# Side-chain swaps in a minibinder against a DUF2442 protein

A tryptophan on a helix was the landmark of the binding site on the target, a bacterial DUF2442 domain-containing protein. Beside it ran a strand with backbone groups available for pairing, and farther along lay a pair of arginines.

Target sequence: MSTYTFPREARIHQVRFDNECIHVKLLDGRVISVPLQWIPTLYNAMPEEREKYEINQNRTMIIWDPDRSTINDEVSIADYIEQKKEIPNVWS

Starting design, an 86-residue minibinder: SEEMKIEKLVVEIKDNKLVVALKNKNGKTLAKLEDPIKPDKSLEDTKKAFAEEARHPYEFAKRNAPGVEVIIAPELAEVVLAALNQ

All structures and shifts in binding described here came from computation, and none was measured in the laboratory. Each variant was compared with the parent, meaning the best design up to that point. Swaps always refer to the binder, and target residues are identified as such.

In the starting model, binder strand 3 paired with the target strand, K32 bonding to target S33 and E34 to target V31 through their backbones. Binder I6, A31 and F60 gathered around target W38, while binder D35 and E53 formed salt bridges in the region of target R8 and R30.

## Helix 1 and the aromatic patch

The first variant carried H56Y in helix 1, and its predicted affinity was essentially unchanged. Histidine had rested against target D79 and Y80 and hydrogen-bonded to the backbone of both. Tyrosine extended the contact to target I81, E82 and Q83 but gave up the bond to Y80. The larger ring thus touched more surface for no net benefit, and the starting design remained the parent.

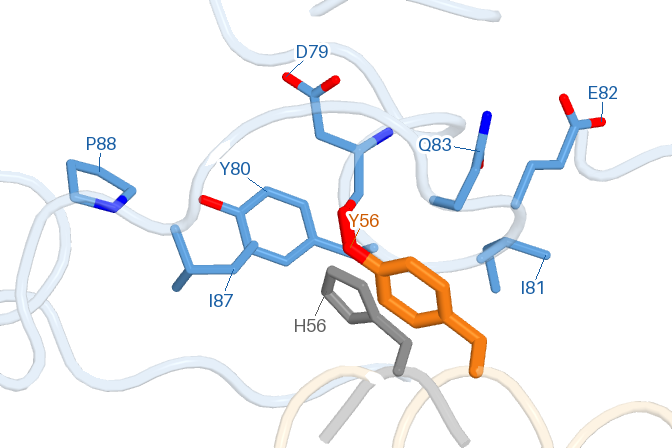
H56Y beside target residues D79 to Q83, with the old side chain in gray, the new one in orange and the target's residues in blue. The close-ups each come from a single predicted structure, whose polar contacts are dashed; only those that persist from model to model count as bonds in the text.

A31M in strand 3, combined with K41I in the following loop, outperformed the parent in silico. Alanine had touched only target W38, whereas methionine also reached target Y80. Lysine had lacked a stable partner, whereas isoleucine settled against target S2 and Y4. The binder shifted as well, bringing its L30 onto target W38, A49 onto target Y4, and H56 into a hydrogen bond with the backbone of target I81.

Both swaps placed nonpolar side chains against aromatic rings, which probably shielded more hydrophobic surface from water, but their contributions could not be separated. This variant became the parent.

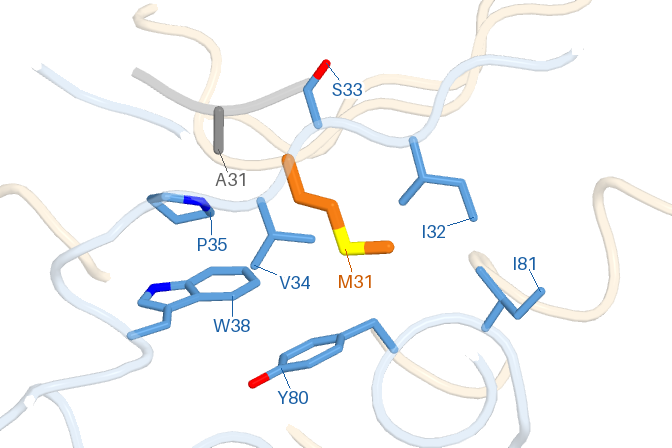
A31M among target W38, Y80, I81 and the strand from I32 to P35.

With L33D and H56S, the modelled interaction became far weaker. Leucine had lain against target R30, and the aspartate touched target I32 instead. Serine preserved the histidine's contact and backbone hydrogen bond with target I81. Elsewhere, binder E53 lost its salt bridge to target R30, and P36 left target G29. A plausible reading was that a charge in the paired strand was costly to bury and disturbed the surroundings of the arginine, although the smaller residue at position 56 may have contributed. Neither swap was kept.

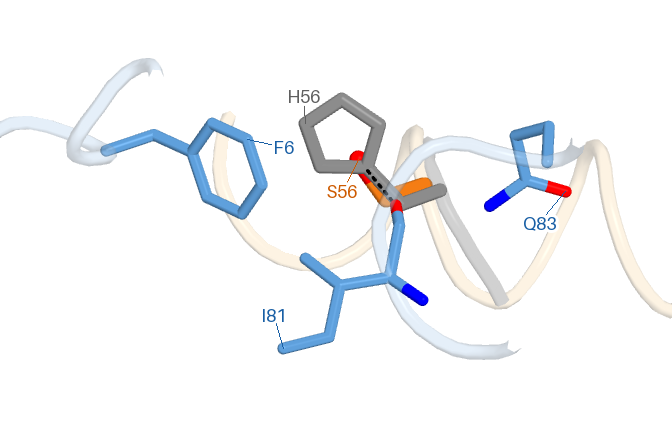
H56S with target F6, I81 and Q83.

## The arginine pair and the target's N-terminal loop

E53D shortened an acidic side chain in helix 1 by one methylene, and predicted affinity was higher. Aspartate retained the salt bridges to target R8 and R30, though not the glutamate's hydrogen bond to the R8 backbone. In the binder loop, D40 gained hydrogen bonds to target S2, including a backbone pairing, and I41 reached target T3. The salt bridge from binder K28 to target E20 and the bond from H56 to target I81 disappeared. The shorter acid may have held the arginines at a spacing that let the loop sit better against the target's N-terminus. E53D was carried forward.

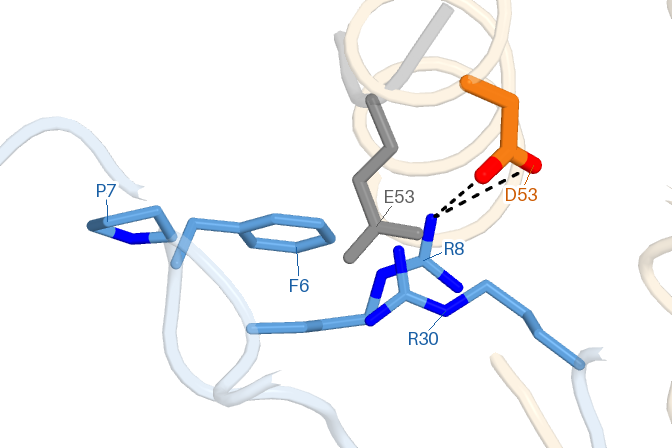
E53D with target R8 and R30, alongside F6 and P7.

The next variant paired the reversion I41K with H56N, and it underperformed in silico. Isoleucine had covered target S2, T3 and Y4, but lysine found no lasting contact. Asparagine stayed against target I81 while losing the histidine's contact and backbone bond with target E82. The binder moved, and its D40 let go of target S2. The result fitted a need for a nonpolar residue at position 41, without excluding a cost from H56N, and the parent was retained.

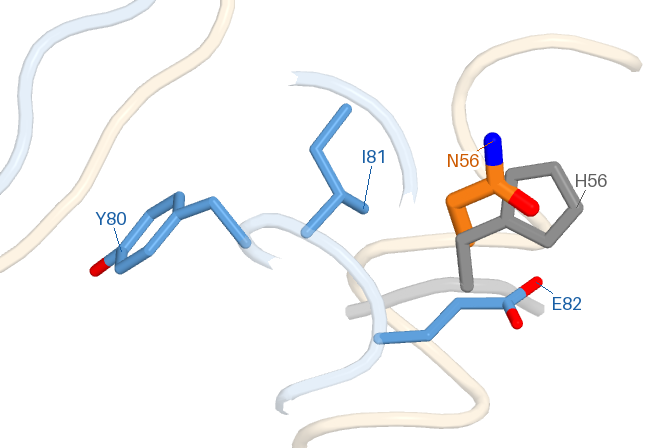
H56N near target Y80, I81 and E82.

K48M, in helix 1, made no appreciable difference to the modelled interaction. Both side chains leaned on target F6, suggesting that the hydrocarbon stem of lysine already supplied what methionine could offer the ring. The swap was not adopted.

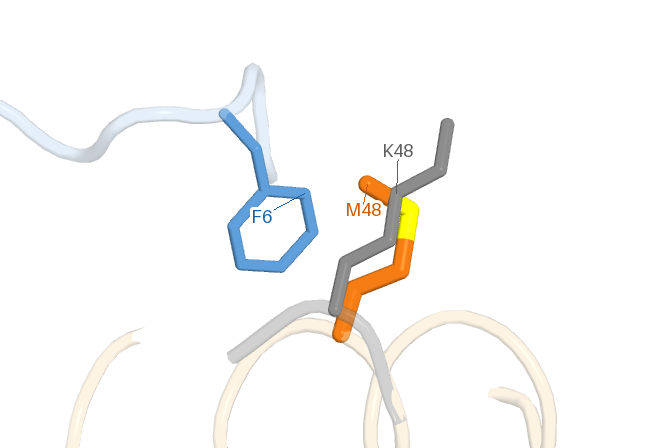
K48M next to target F6.

The loop swap S42V also left predicted affinity about level. Serine had only grazed target M1 and S2, and valine made no persistent contact. Binder I37 and D45 gained contacts with target Y4, perhaps offsetting the loss of hydrogen bonds from K38 to target D28 and from D40 to target S2. The parent stayed as it was.

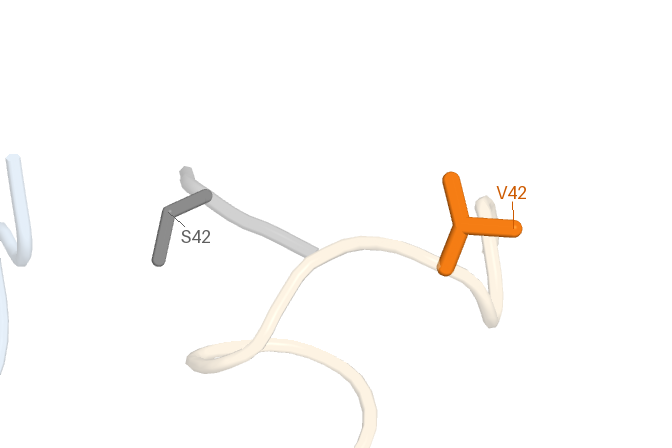
S42V with the old binder overlaid on the new pose and no target residue near enough to be drawn.

## Strand 3 and the neighbouring helix

The K32L variant performed on a par with the parent in silico and was set aside. Leucine made the same backbone hydrogen bond to target S33 as lysine had. Because that link ran through the main chain, the identity of the side chain seemed to matter little.

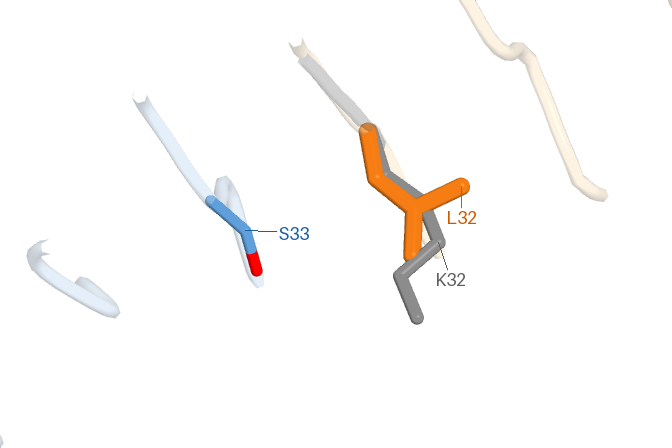
K32L opposite target S33.

After M31L, the modelled interface neither improved nor deteriorated. Leucine touched target W38 and Y80 just as methionine did, so either medium-sized hydrophobic residue appeared able to span the two rings. Methionine was retained.

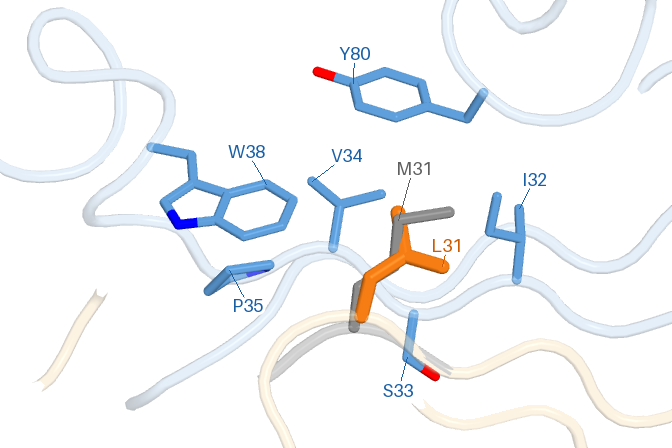
M31L with target W38, Y80 and residues I32 to P35.

Combining K32E with the reversion D53E weakened the modelled interaction. The direct contacts survived: position 32 still paired with target S33, and position 53 still bridged target R8 and R30. However, hydrogen bonds from binder D40 to target S2 and from D45 to target Y4 were lost, and binder K38 came close to the similarly charged target R8. Given the earlier result for E53D alone, the longer acid was the likelier cause, although K32E was never tested separately. The variant was dropped.

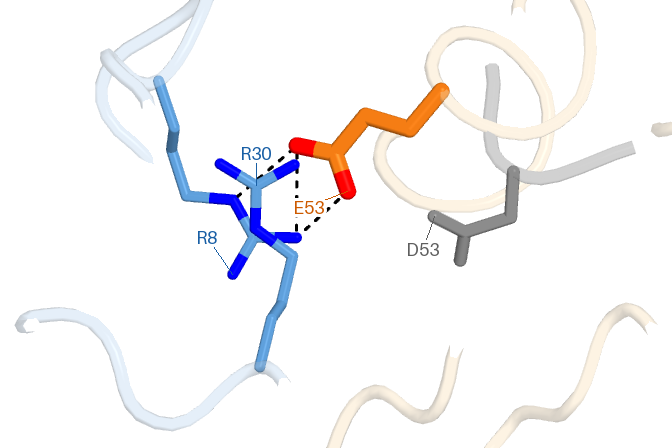
D53E facing target R8 and R30.

D45M and A49Q, both in helix 1, together gave much the same predicted affinity as the parent. Methionine kept the contact with target F6 but lacked the aspartate's hydrogen bond to the backbone of target Y4. Glutamine exchanged the alanine's contact with target Y4 for one with target R8, while still touching F6 and bonding to R8 through its own backbone. Binder E52 gained contact with target F6, and the loop lost its hydrogen bonds to target S2 and D28. Gains and losses apparently cancelled, and neither swap was carried forward.

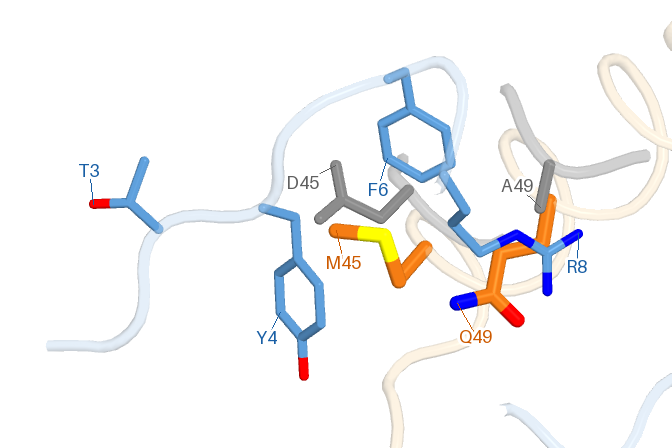
D45M and A49Q along target T3, Y4, F6 and R8.

When L30V in strand 3 was joined by E59P in helix 1, the modelled interface deteriorated sharply. Valine still touched target W38 and added target P35. Proline removed a negative charge from the vicinity of target E82 and met target Q83. These local changes looked harmless, but binder K38, D40 and I41 all lost contacts. Proline has no amide hydrogen to donate within a helix, so distortion of helix 1 was a reasonable inference, though no variant isolated it. Both swaps were discarded.

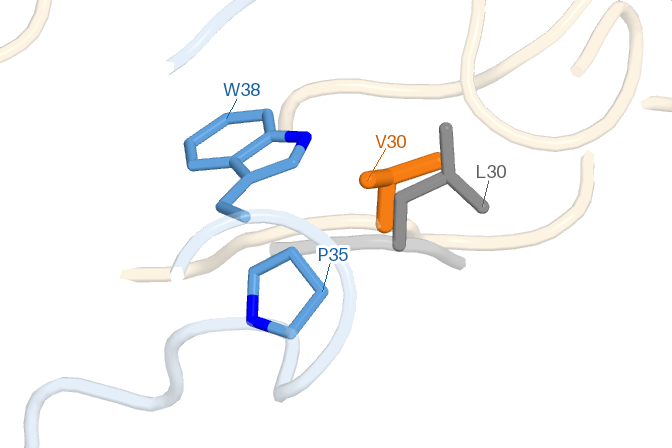
L30V beside target P35 and W38.

E34D lowered predicted affinity and was not kept. Aspartate preserved the backbone bond to target V31, yet binder D40 lost its hydrogen bonds to target S2 and I41 withdrew from target T3. The contact at the swapped position did not explain the result. Aspartate is generally less suited to strands than glutamate, and it may have altered how strand 3 presented the loop beyond it.

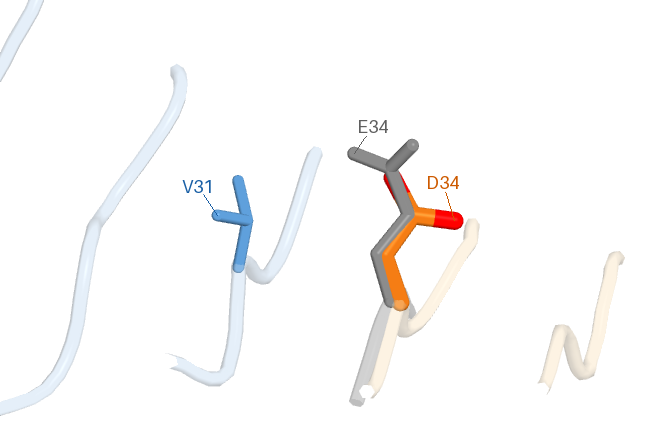
E34D across from target V31.

P36T, near the end of the same strand, underperformed the parent in silico. The proline ring had rested on target G29, whereas threonine held no consistent contact. Binder D45 also disengaged from target Y4 and F6, and new contacts elsewhere, including one with target E20, did not compensate. Proline may have both fitted the flat surface left by glycine and stiffened the approach to the loop. It remained in the parent.

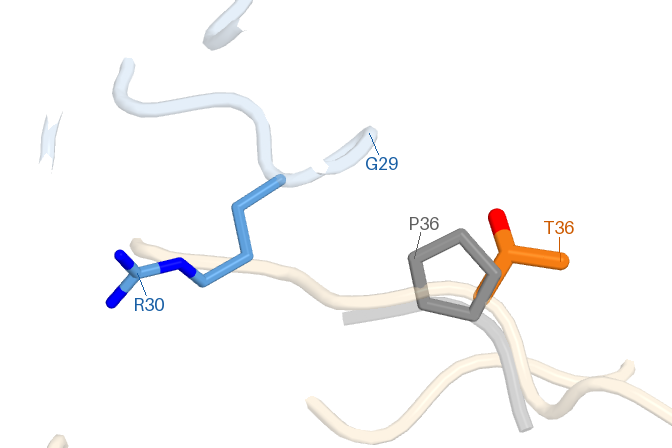
P36T with target G29 and R30.

## The rim of the tryptophan patch and the paired strand

The loop swaps I6V and K28R left the modelled interaction about as strong as before. Valine maintained the isoleucine's contact with target W38. Arginine, like lysine, only brushed target E20, with an additional glancing contact at target Q37. Each swap conserved the chemistry of its position, which probably accounted for the tolerance, and neither was adopted.

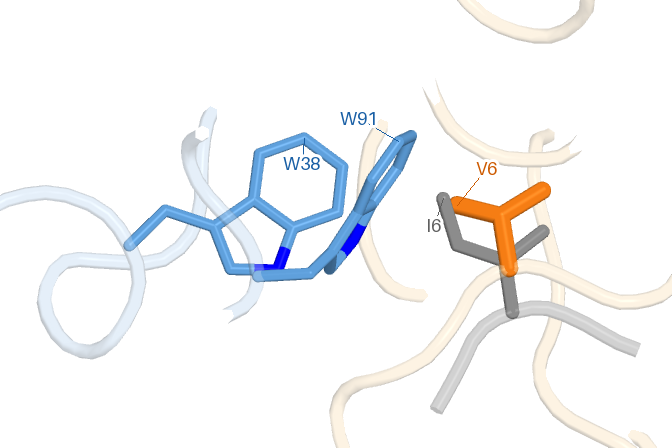
I6V with target W38 and W91.

For L22M, in strand 2, predicted affinity was lower. Both residues lay at the very edge of contact with target W38, so their direct interactions offered no explanation. Binder D45 and K48 lost hold of target F6, while M4 and K5 picked up target V90 and W91, respectively. Methionine may have changed the binder's internal packing and thereby the placement of helix 1. Leucine was kept.

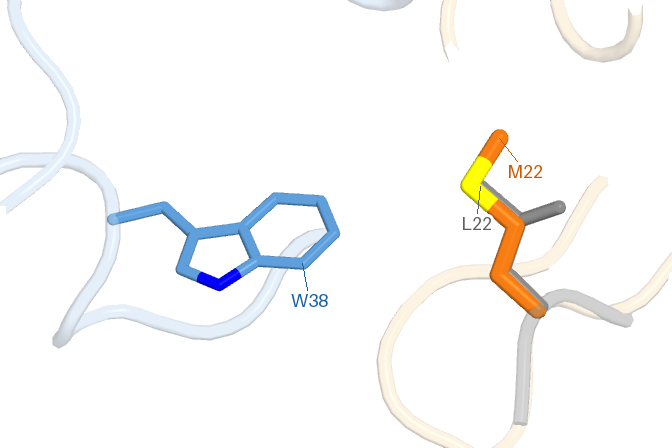
L22M near target W38, with the old binder superimposed on the new pose.

E34Q matched the parent in silico and did not replace it. The backbone bond to target V31 was unchanged. Set beside E34D, this result suggested that length or strand preference mattered more than charge at position 34, since neutralising the side chain was tolerated and shortening it was not.

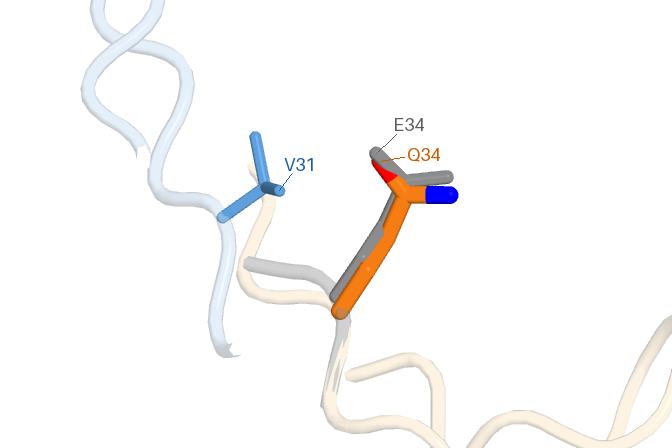
E34Q opposite target V31.

## The whole interface

The best design carried A31M, K41I and E53D. It far outperformed the starting design in silico, and its interface was predicted with confidence.

Final sequence: SEEMKIEKLVVEIKDNKLVVALKNKNGKTLMKLEDPIKPDISLEDTKKAFAEDARHPYEFAKRNAPGVEVIIAPELAEVVLAALNQ

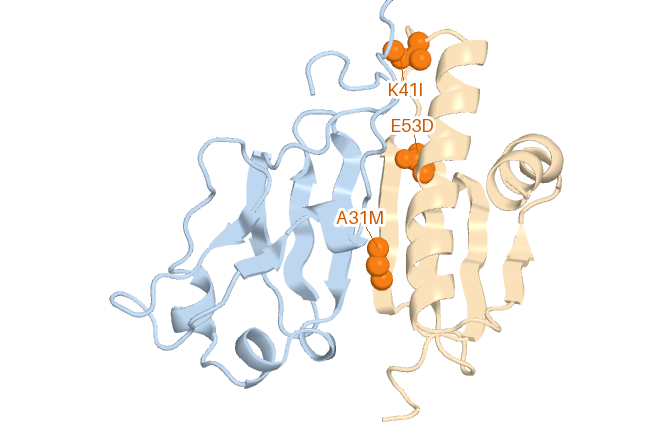
The final complex, with the target in pale blue, the binder in pale orange and the side chains that differ from the start as orange spheres.

The predictions favored a binder that paired a strand with target V31 and S33 and added hydrophobic contact at both ends. At one end, methionine or leucine at binder position 31 spanned target W38 and Y80, supported by binder M4, I6, L30 and F60. At the other, isoleucine at position 41 lay along target S2 to Y4. Target R8 and R30 called for acidic partners, supplied by binder D35, E52 and D53, with aspartate preferred over glutamate at 53.

Within the binder's strands, the models favored keeping L22, L33 and P36, with glutamate or glutamine at 34. Positions 32, 42 and 48 each tolerated a nonpolar swap without predicted gain, as position 56 tolerated tyrosine. The single swaps to avoid were L22M, E34D and P36T. On the less direct evidence of paired swaps, the predictions also argued against a charge at 33, lysine at 41 and proline within helix 1.